Scientist: The target is an archease domain-containing protein from Marinitoga, possibly a single domain of it: MSKELNHSADIMFELKGENIVEITEDLFDAFNKVFNPIVGGMEREYIYNINSKEIDDIIFDIGNYSLNKVYEGLFPSKVEIIQKNLKIYFSKIINLKNNIEIKAVAYPKIIQNENNILLRIIFDI

The starting minibinder is: DEIQELRDEIAFLDNMIRTQEDWYVHKRARYERQLAEVPPDDGPLRARIEADMQEFIEQYHETMAKLHRRKARAEAQLAAALAAQ

The two are predicted to dock like this:
Amino acid sequence: MSKELNHSADIMFELKGENIVEITEDLFDAFNKVFNPIVGGMEREYIYNINSKEIDDIIFDIGNYSLNKVYEGLFPSKVEIIQKNLKIYFSKIINLKNNIEIKAVAYPKIIQNENNILLRIIFDI
Amino acid sequence: DEIQELRDEIAFLDNMIRTQEDWYVHKRARYERQLAEVPPDDGPLRARIEADMQEFIEQYHETMAKLHRRKARAEAQLAAALAAQ
């Protein structure tokens, strides 16, 4: 479960998990907390190759891609891994209950990357 | 296809570099406006805003360095993949 931390005017979360799928699920949970969406059916898939990429790079890429999709009316709702690919499912946005504008997802900071992964993200306003 | 994936990655990184530059301009201007609004006798407030701005500038440079390094690596990988065809 992502945990919101206070950081000036920006919004900060800790993402926690044992693997990239769990970290990405926490990222989407953070999106849920920020936007408070009502979503419909899954309409779009996105395939992301994780081979030779670090976890902060992966979350930076997926976070900013997903943010752009939110403003196109699609919300990141599910992720799974198939070999070296993350498959991300986007659902149609019916409504966003929170009226907030996020400019970007800042580069994540790796806090811990041993037994359990702990990653800090910031949504820039 | 590896070549197309690398081209897509380079395009994504170029877009992110541009986005970060645009965001830097806007947020830098916001800090400068905040500093201009600080009362002359409020040194602690001025110091706090200056510290926040400096931290932001450092984060921006770190992000840009990472993005350019990733782009250069992807470009080298693309060149190698094309040469191997």
């Amino acid at each position: 479960m992502s945990k919101e931390l206070n950081h000036s005017a920006d919004i900060m979360f800790e993402l926690k998990g044992e693997n990239i799928v769990e970290i990405t699920e926490d990222l989407f949970d953070a999106f849920n907390k920020v936007f408070n969406p009502i979503v419909g059916g899954m309409e779009r898939e996105y395939i992301y190759n994780i081979n030779s990429k670090e976890i902060d790079d992966i979350i930076f890429d997926i976070g900013n891609y997903s943010l752009n999709k939110v403003y196109e009316g699609l919300f990141p709702s599910k992720v799974e891994i198939i070999q070296k690919n993350l498959k991300i499912y986007f659902s149609k946005i019916i409504n966003l209950k929170n009226n907030i504008e996020i400019k970007a997802v800042a580069y994540p900071k790796i806090i811990q990357n041993e037994n359990n992964i702990l990653l800090r993200i910031i949504f820039d306003i | 296809d590896e070549i197309q994936e690398l081209r897509d990655e380079i395009a994504f990184l170029d877009n992110m570099i541009r986005t970060q530059e645009d965001w830097y301009v806007h947020k830098r201007a916001r800090y400068e406006r905040q500093l201009a609004e600080v009362p002359p006798d409020d040194g602690p407030l001025r110091a706090r805003i200056e510290a926040d701005m400096q931290e932001f500038i450092e984060q921006y440079h770190e992000t840009m360095a990472k993005l350019h390094r990733r782009k250069a690596r992807a470009e080298a990988q693309l060149a190698a993949a094309l040469a191997a065809q």

Where do they meet?

Colleague: The binder's two helices lie across target helix, strand and loop residues. From the first helix, F12 and M16 touch the target's helical F60, D61 and N64, W23 rests on its strand residues K103 and D124, and K27 pairs with its D10. From the second, T63, K66, L67 and R70 surround target Y107. K66 and R70 also reach the target's acidic D56, D57 and D61, and E62 pairs with its K109. All structures and outcomes here are computed predictions, untested by experiment.

Scientist: Does Q34E in the binder raise binding?

Colleague: It doesn't; predicted binding is flat. Q34, in the first helix, has no steady contact, and glutamate only grazes target N6 and H7. Glutamine stays.

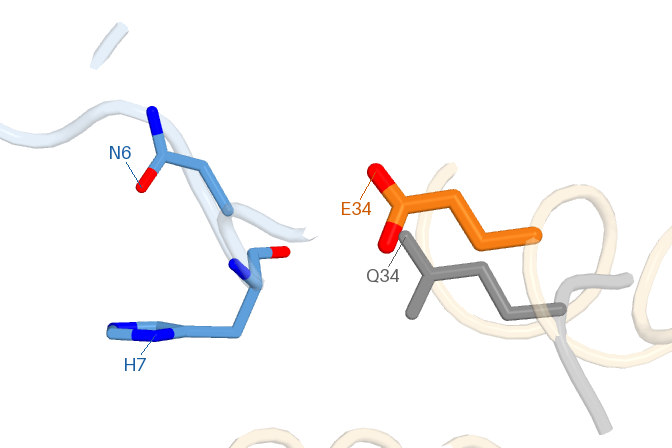
Q34E beside target N6 and H7, with the old side chain gray, the new one orange and target residues blue. Here and below, any dashes link polar atoms that lie close in one sampled model; some don't hold up in repeat predictions, and the text doesn't count them.

Scientist: What do M16Q and W23N together mean for target engagement?

Colleague: Stronger engagement is predicted, making this the best design so far. Glutamine keeps methionine's packing on target F60 and N64. Asparagine replaces tryptophan's packing with a hydrogen bond to target D124, while binder H26 settles against target K103. A small polar residue may suit that charged patch, but neither substitution is tested alone.

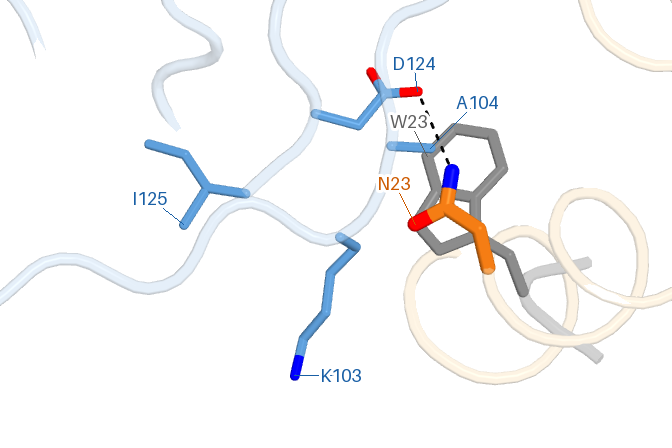
W23N with target K103, A104, D124 and I125.

Scientist: Does the A65T mutant still hold on as well?

Colleague: Yes, just as well in the model. Neither residue at this second-helix position makes steady contact, so alanine remains.

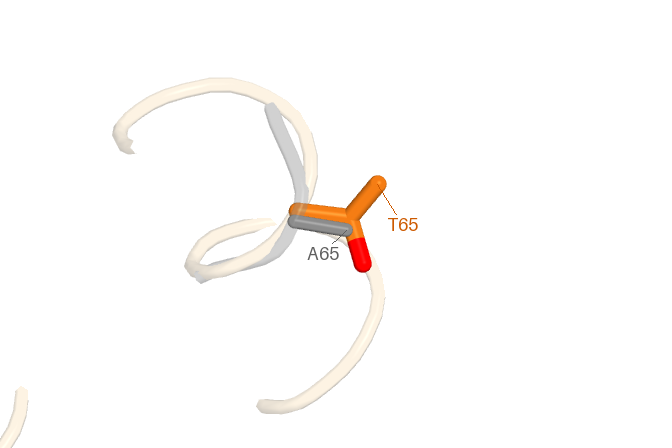
A65T, with no target residue close enough to draw.

Scientist: What consequence do H26W and K66Y have for binding?

Colleague: Predicted binding becomes far weaker, and both are dropped. Tryptophan still touches target K103. Tyrosine trades lysine's salt bridges to target D56 and D57 for a hydrogen bond to D57 and packing on F60, while staying against Y107. Despite new contacts elsewhere, binder L67 and R70 lose their links to Y107. The added bulk may disturb that cluster, though either substitution could be responsible.

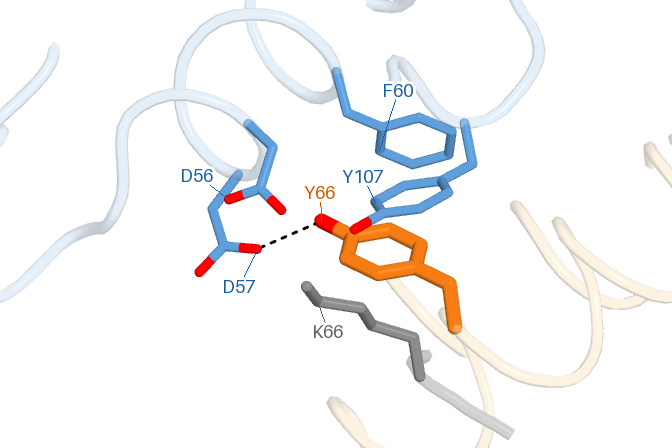
K66Y with target D56, D57, F60 and Y107.

Scientist: Does Q34E raise binding now that Q16 and N23 are in place?

Colleague: No, computed binding is about level. Glutamine brushes target L5 and N6, whereas glutamate lies against H7 in the same loop. The substitution isn't kept.

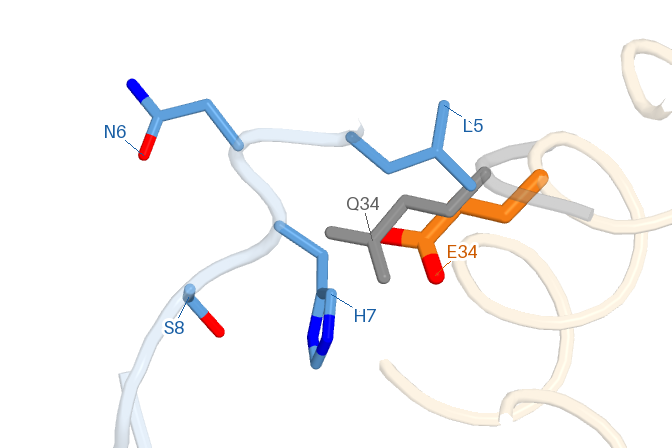
Q34E with target L5, N6, H7 and S8.

Scientist: Predict the effect of R48E with K66Q on engagement.

Colleague: No change is expected, so neither is retained. Position 48, in the second helix, has no steady contact either way. Q66 keeps touching target Y107 but loses the salt bridges. Other contacts shift, including a new hydrogen bond from binder Q20 to the backbone of target V105. Lysine's charge seems dispensable, at least in this combination.

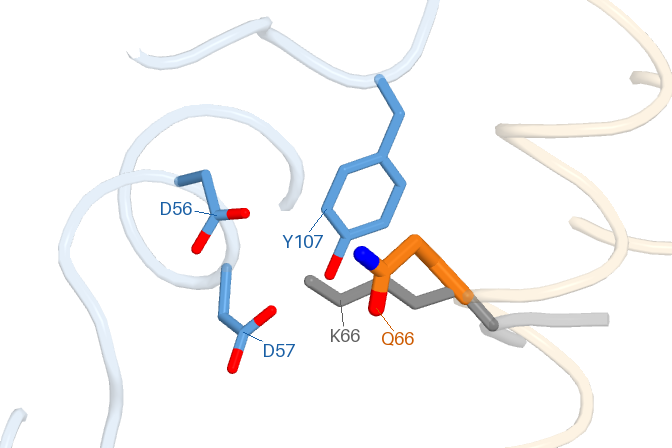
K66Q with target D56, D57 and Y107.

Scientist: Does a mutant with Q20H and H26E hold on as well as before?

Colleague: Yes, and even better by prediction, so it becomes the best design so far. Both sit in the first helix. Histidine keeps glutamine's contact with target F60 and adds A104, while E26 turns simple packing on target K103 into a salt bridge. Binder Q59 also gains target I122, and binder T63 bonds to the Y107 backbone. Ring packing and charge pairing both plausibly help, but their shares can't be separated.

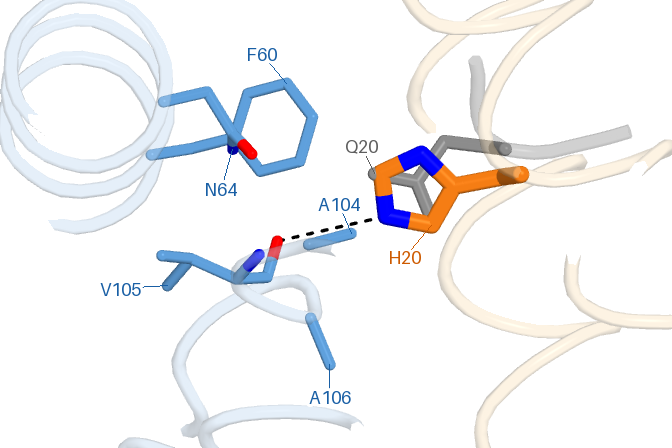
Q20H with target F60, N64, A104, V105 and A106.

Scientist: What happens to binding with L67F and R70K?

Colleague: It is predicted to become far weaker, and both are discarded. L67 packs against target F60 and Y107, while R70 touches D57, pairs with D61 and hydrogen-bonds to Y107. The mutant can't be placed reliably, so its contacts are unknown. Phenylalanine may crowd the site, or lysine may fail to reproduce arginine's branching interactions.

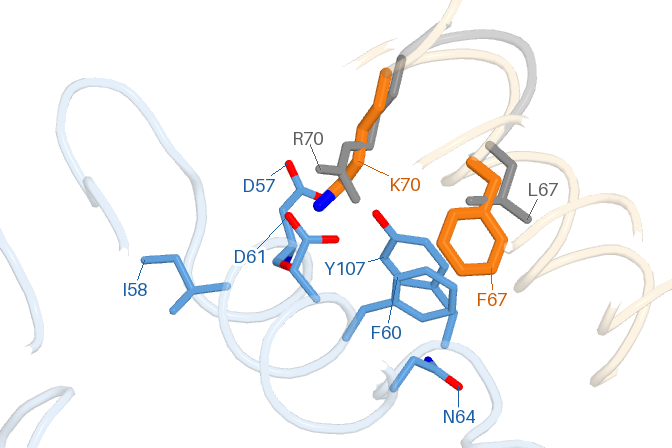
L67F and R70K laid onto the earlier design's pose, near target D57, F60, D61 and Y107.

Scientist: With H20 and E26 present, does Q34E raise binding?

Colleague: It doesn't; modelled binding is flat. Glutamate packs against and hydrogen-bonds to target H7, where glutamine has no steady partner. The contacts don't explain why that brings no gain. Q34 stays.

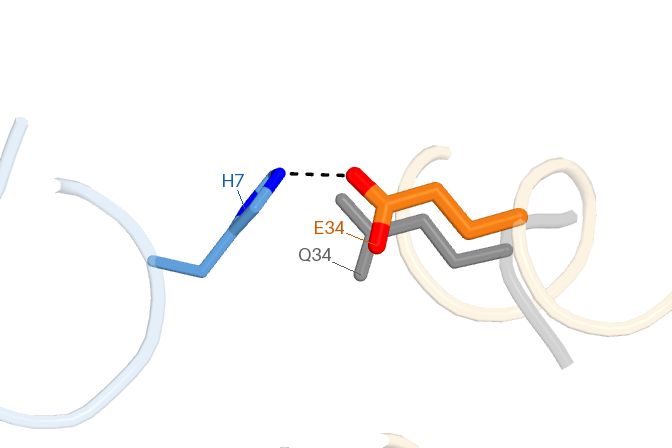
Q34E beside target H7.

Scientist: What would K66Y alone do to engagement?

Colleague: Weaker engagement is predicted, so lysine stays. Tyrosine again bonds to target D57 and packs on F60 and Y107, losing the D56 salt bridge. Binder L67 loses Y107, and binder H20 loses F60. Since the mutant containing Q66 holds level, the ring displacing its neighbors is a likelier cause than lost charge.

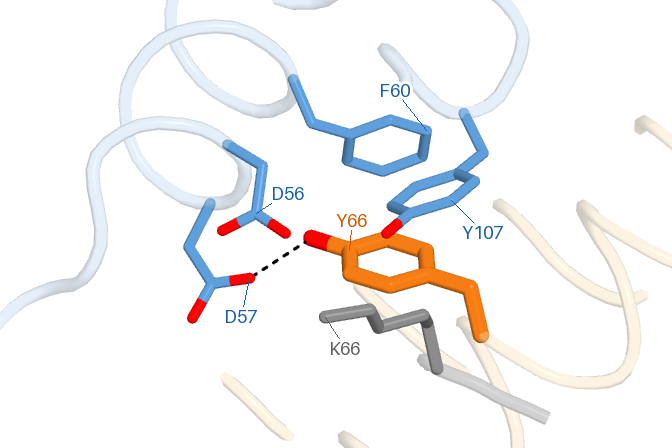
K66Y among target D56, D57, F60 and Y107.

Scientist: Does the F12W mutant keep its hold?

Colleague: Yes, and its predicted hold improves, making it the best design so far. Phenylalanine touches only target D61. Tryptophan spreads along that helix to N64 and Y65 and also hydrogen-bonds to D61. Its larger ring and its NH donor, which phenylalanine lacks, probably explain the gain.

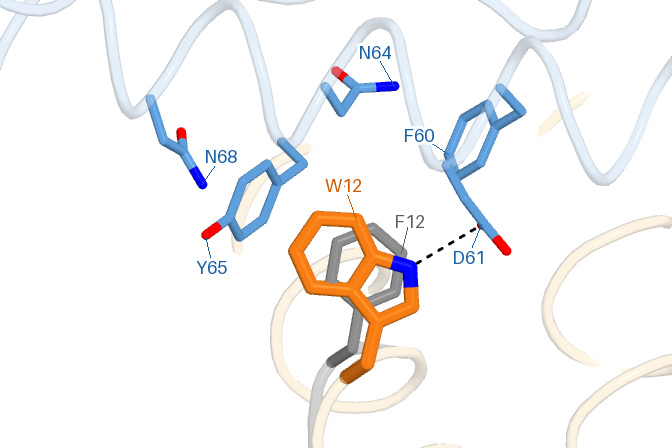
F12W with target F60, D61, N64, Y65 and N68.

Scientist: How do N15L and N23H affect binding?

Colleague: Predicted binding is essentially unchanged, and neither is kept. Position 15, in the first helix, makes no steady contact either way. Histidine gives up N23's hydrogen bond, now to the target K103 backbone, but packs on K103 and D124, apparently an even trade.

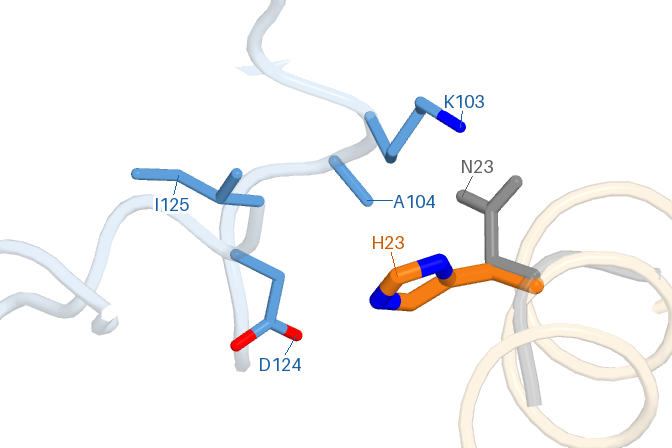
N23H with target K103, A104, D124 and I125.

Scientist: Does N23H raise binding when paired with Q59N?

Colleague: No, it is computed to stay level, so both are left out. H23 again rests on target K103 and D124. Q59, in the second helix, packs on target A106 and I122 and bonds to D124, whereas the shorter asparagine only skims I122. Binder T63 gains target F60, perhaps compensating.

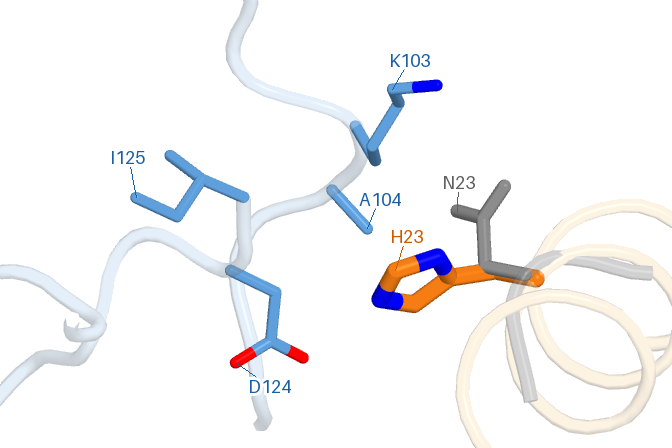
N23H near target K103, A104, D124 and I125.

Scientist: What do you expect of E55R with Q59E?

Colleague: No change in engagement is expected, and neither carries forward. Position 55, in the second helix, has no steady partner before or after. E59 preserves packing on target A106 and I122 but loses the hydrogen bond and puts negative charge near D10 and D124. The contacts don't show why that is tolerated.

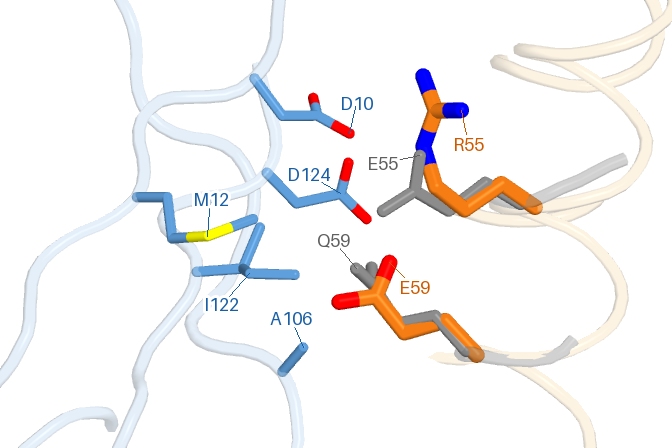
Q59E and E55R with target D10, M12, A106, I122 and D124.

Scientist: Does the mutant with N23D and Q59N hold on as well?

Colleague: Yes, just as well by prediction, though it isn't adopted. Aspartate still touches target K103, but loses the backbone bond and sits near the like-charged D124. N59 only brushes target R120 and I122. Both binder positions appear forgiving.

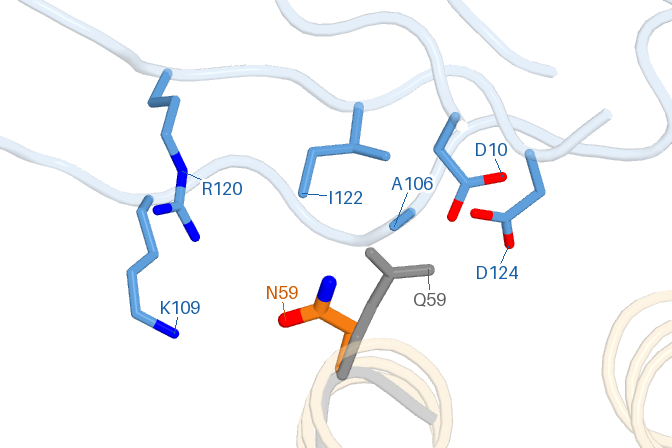
Q59N with target A106, R120, I122 and D124.

Scientist: What consequence do A36R and P39G have?

Colleague: None is predicted, so neither is kept. Position 36 is in the first helix and 39 in the connecting loop, and neither old nor new side chains steadily touch the target.

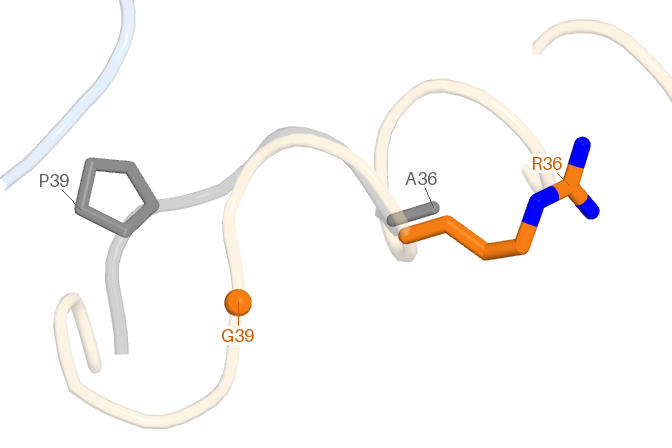
P39G and A36R, with the old binder laid onto the new pose and no target residue close enough to draw.

Scientist: Which design is best overall?

Colleague: The one carrying F12W, M16Q, Q20H, W23N and H26E, which has a confidently modelled interface and is predicted to bind far better than the start: DEIQELRDEIAWLDNQIRTHEDNYVEKRARYERQLAEVPPDDGPLRARIEADMQEFIEQYHETMAKLHRRKARAEAQLAAALAAQ

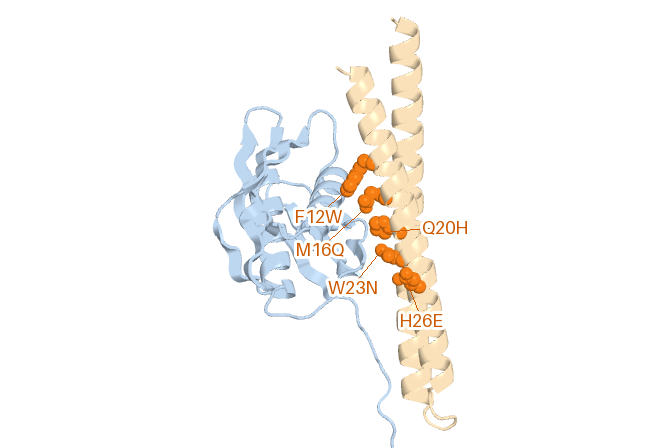
The final complex, with the target pale blue, the binder pale orange and changed side chains as orange spheres.

Scientist: So what does this target want from a binder?

Colleague: On the binder's first helix, the predictions favor side chains that combine packing with polar groups. The clearest case is W12 against target D61, N64 and Y65. Q16 and H20 over target F60, with N23 and E26 toward K103, are supported only through paired substitutions. Binder K27 and E62 supply opposite charges for target D10 and K109, though neither is varied.

On the second helix, the predictions favor preserving T63, K66, L67 and R70 around target Y107 and the neighboring acidic helix. Avoid tyrosine at 66, and L67F combined with R70K. Binder positions 23 and 59 tolerate several polar residues, while glutamate at 34 and the substitutions away from the interface bring no predicted gain.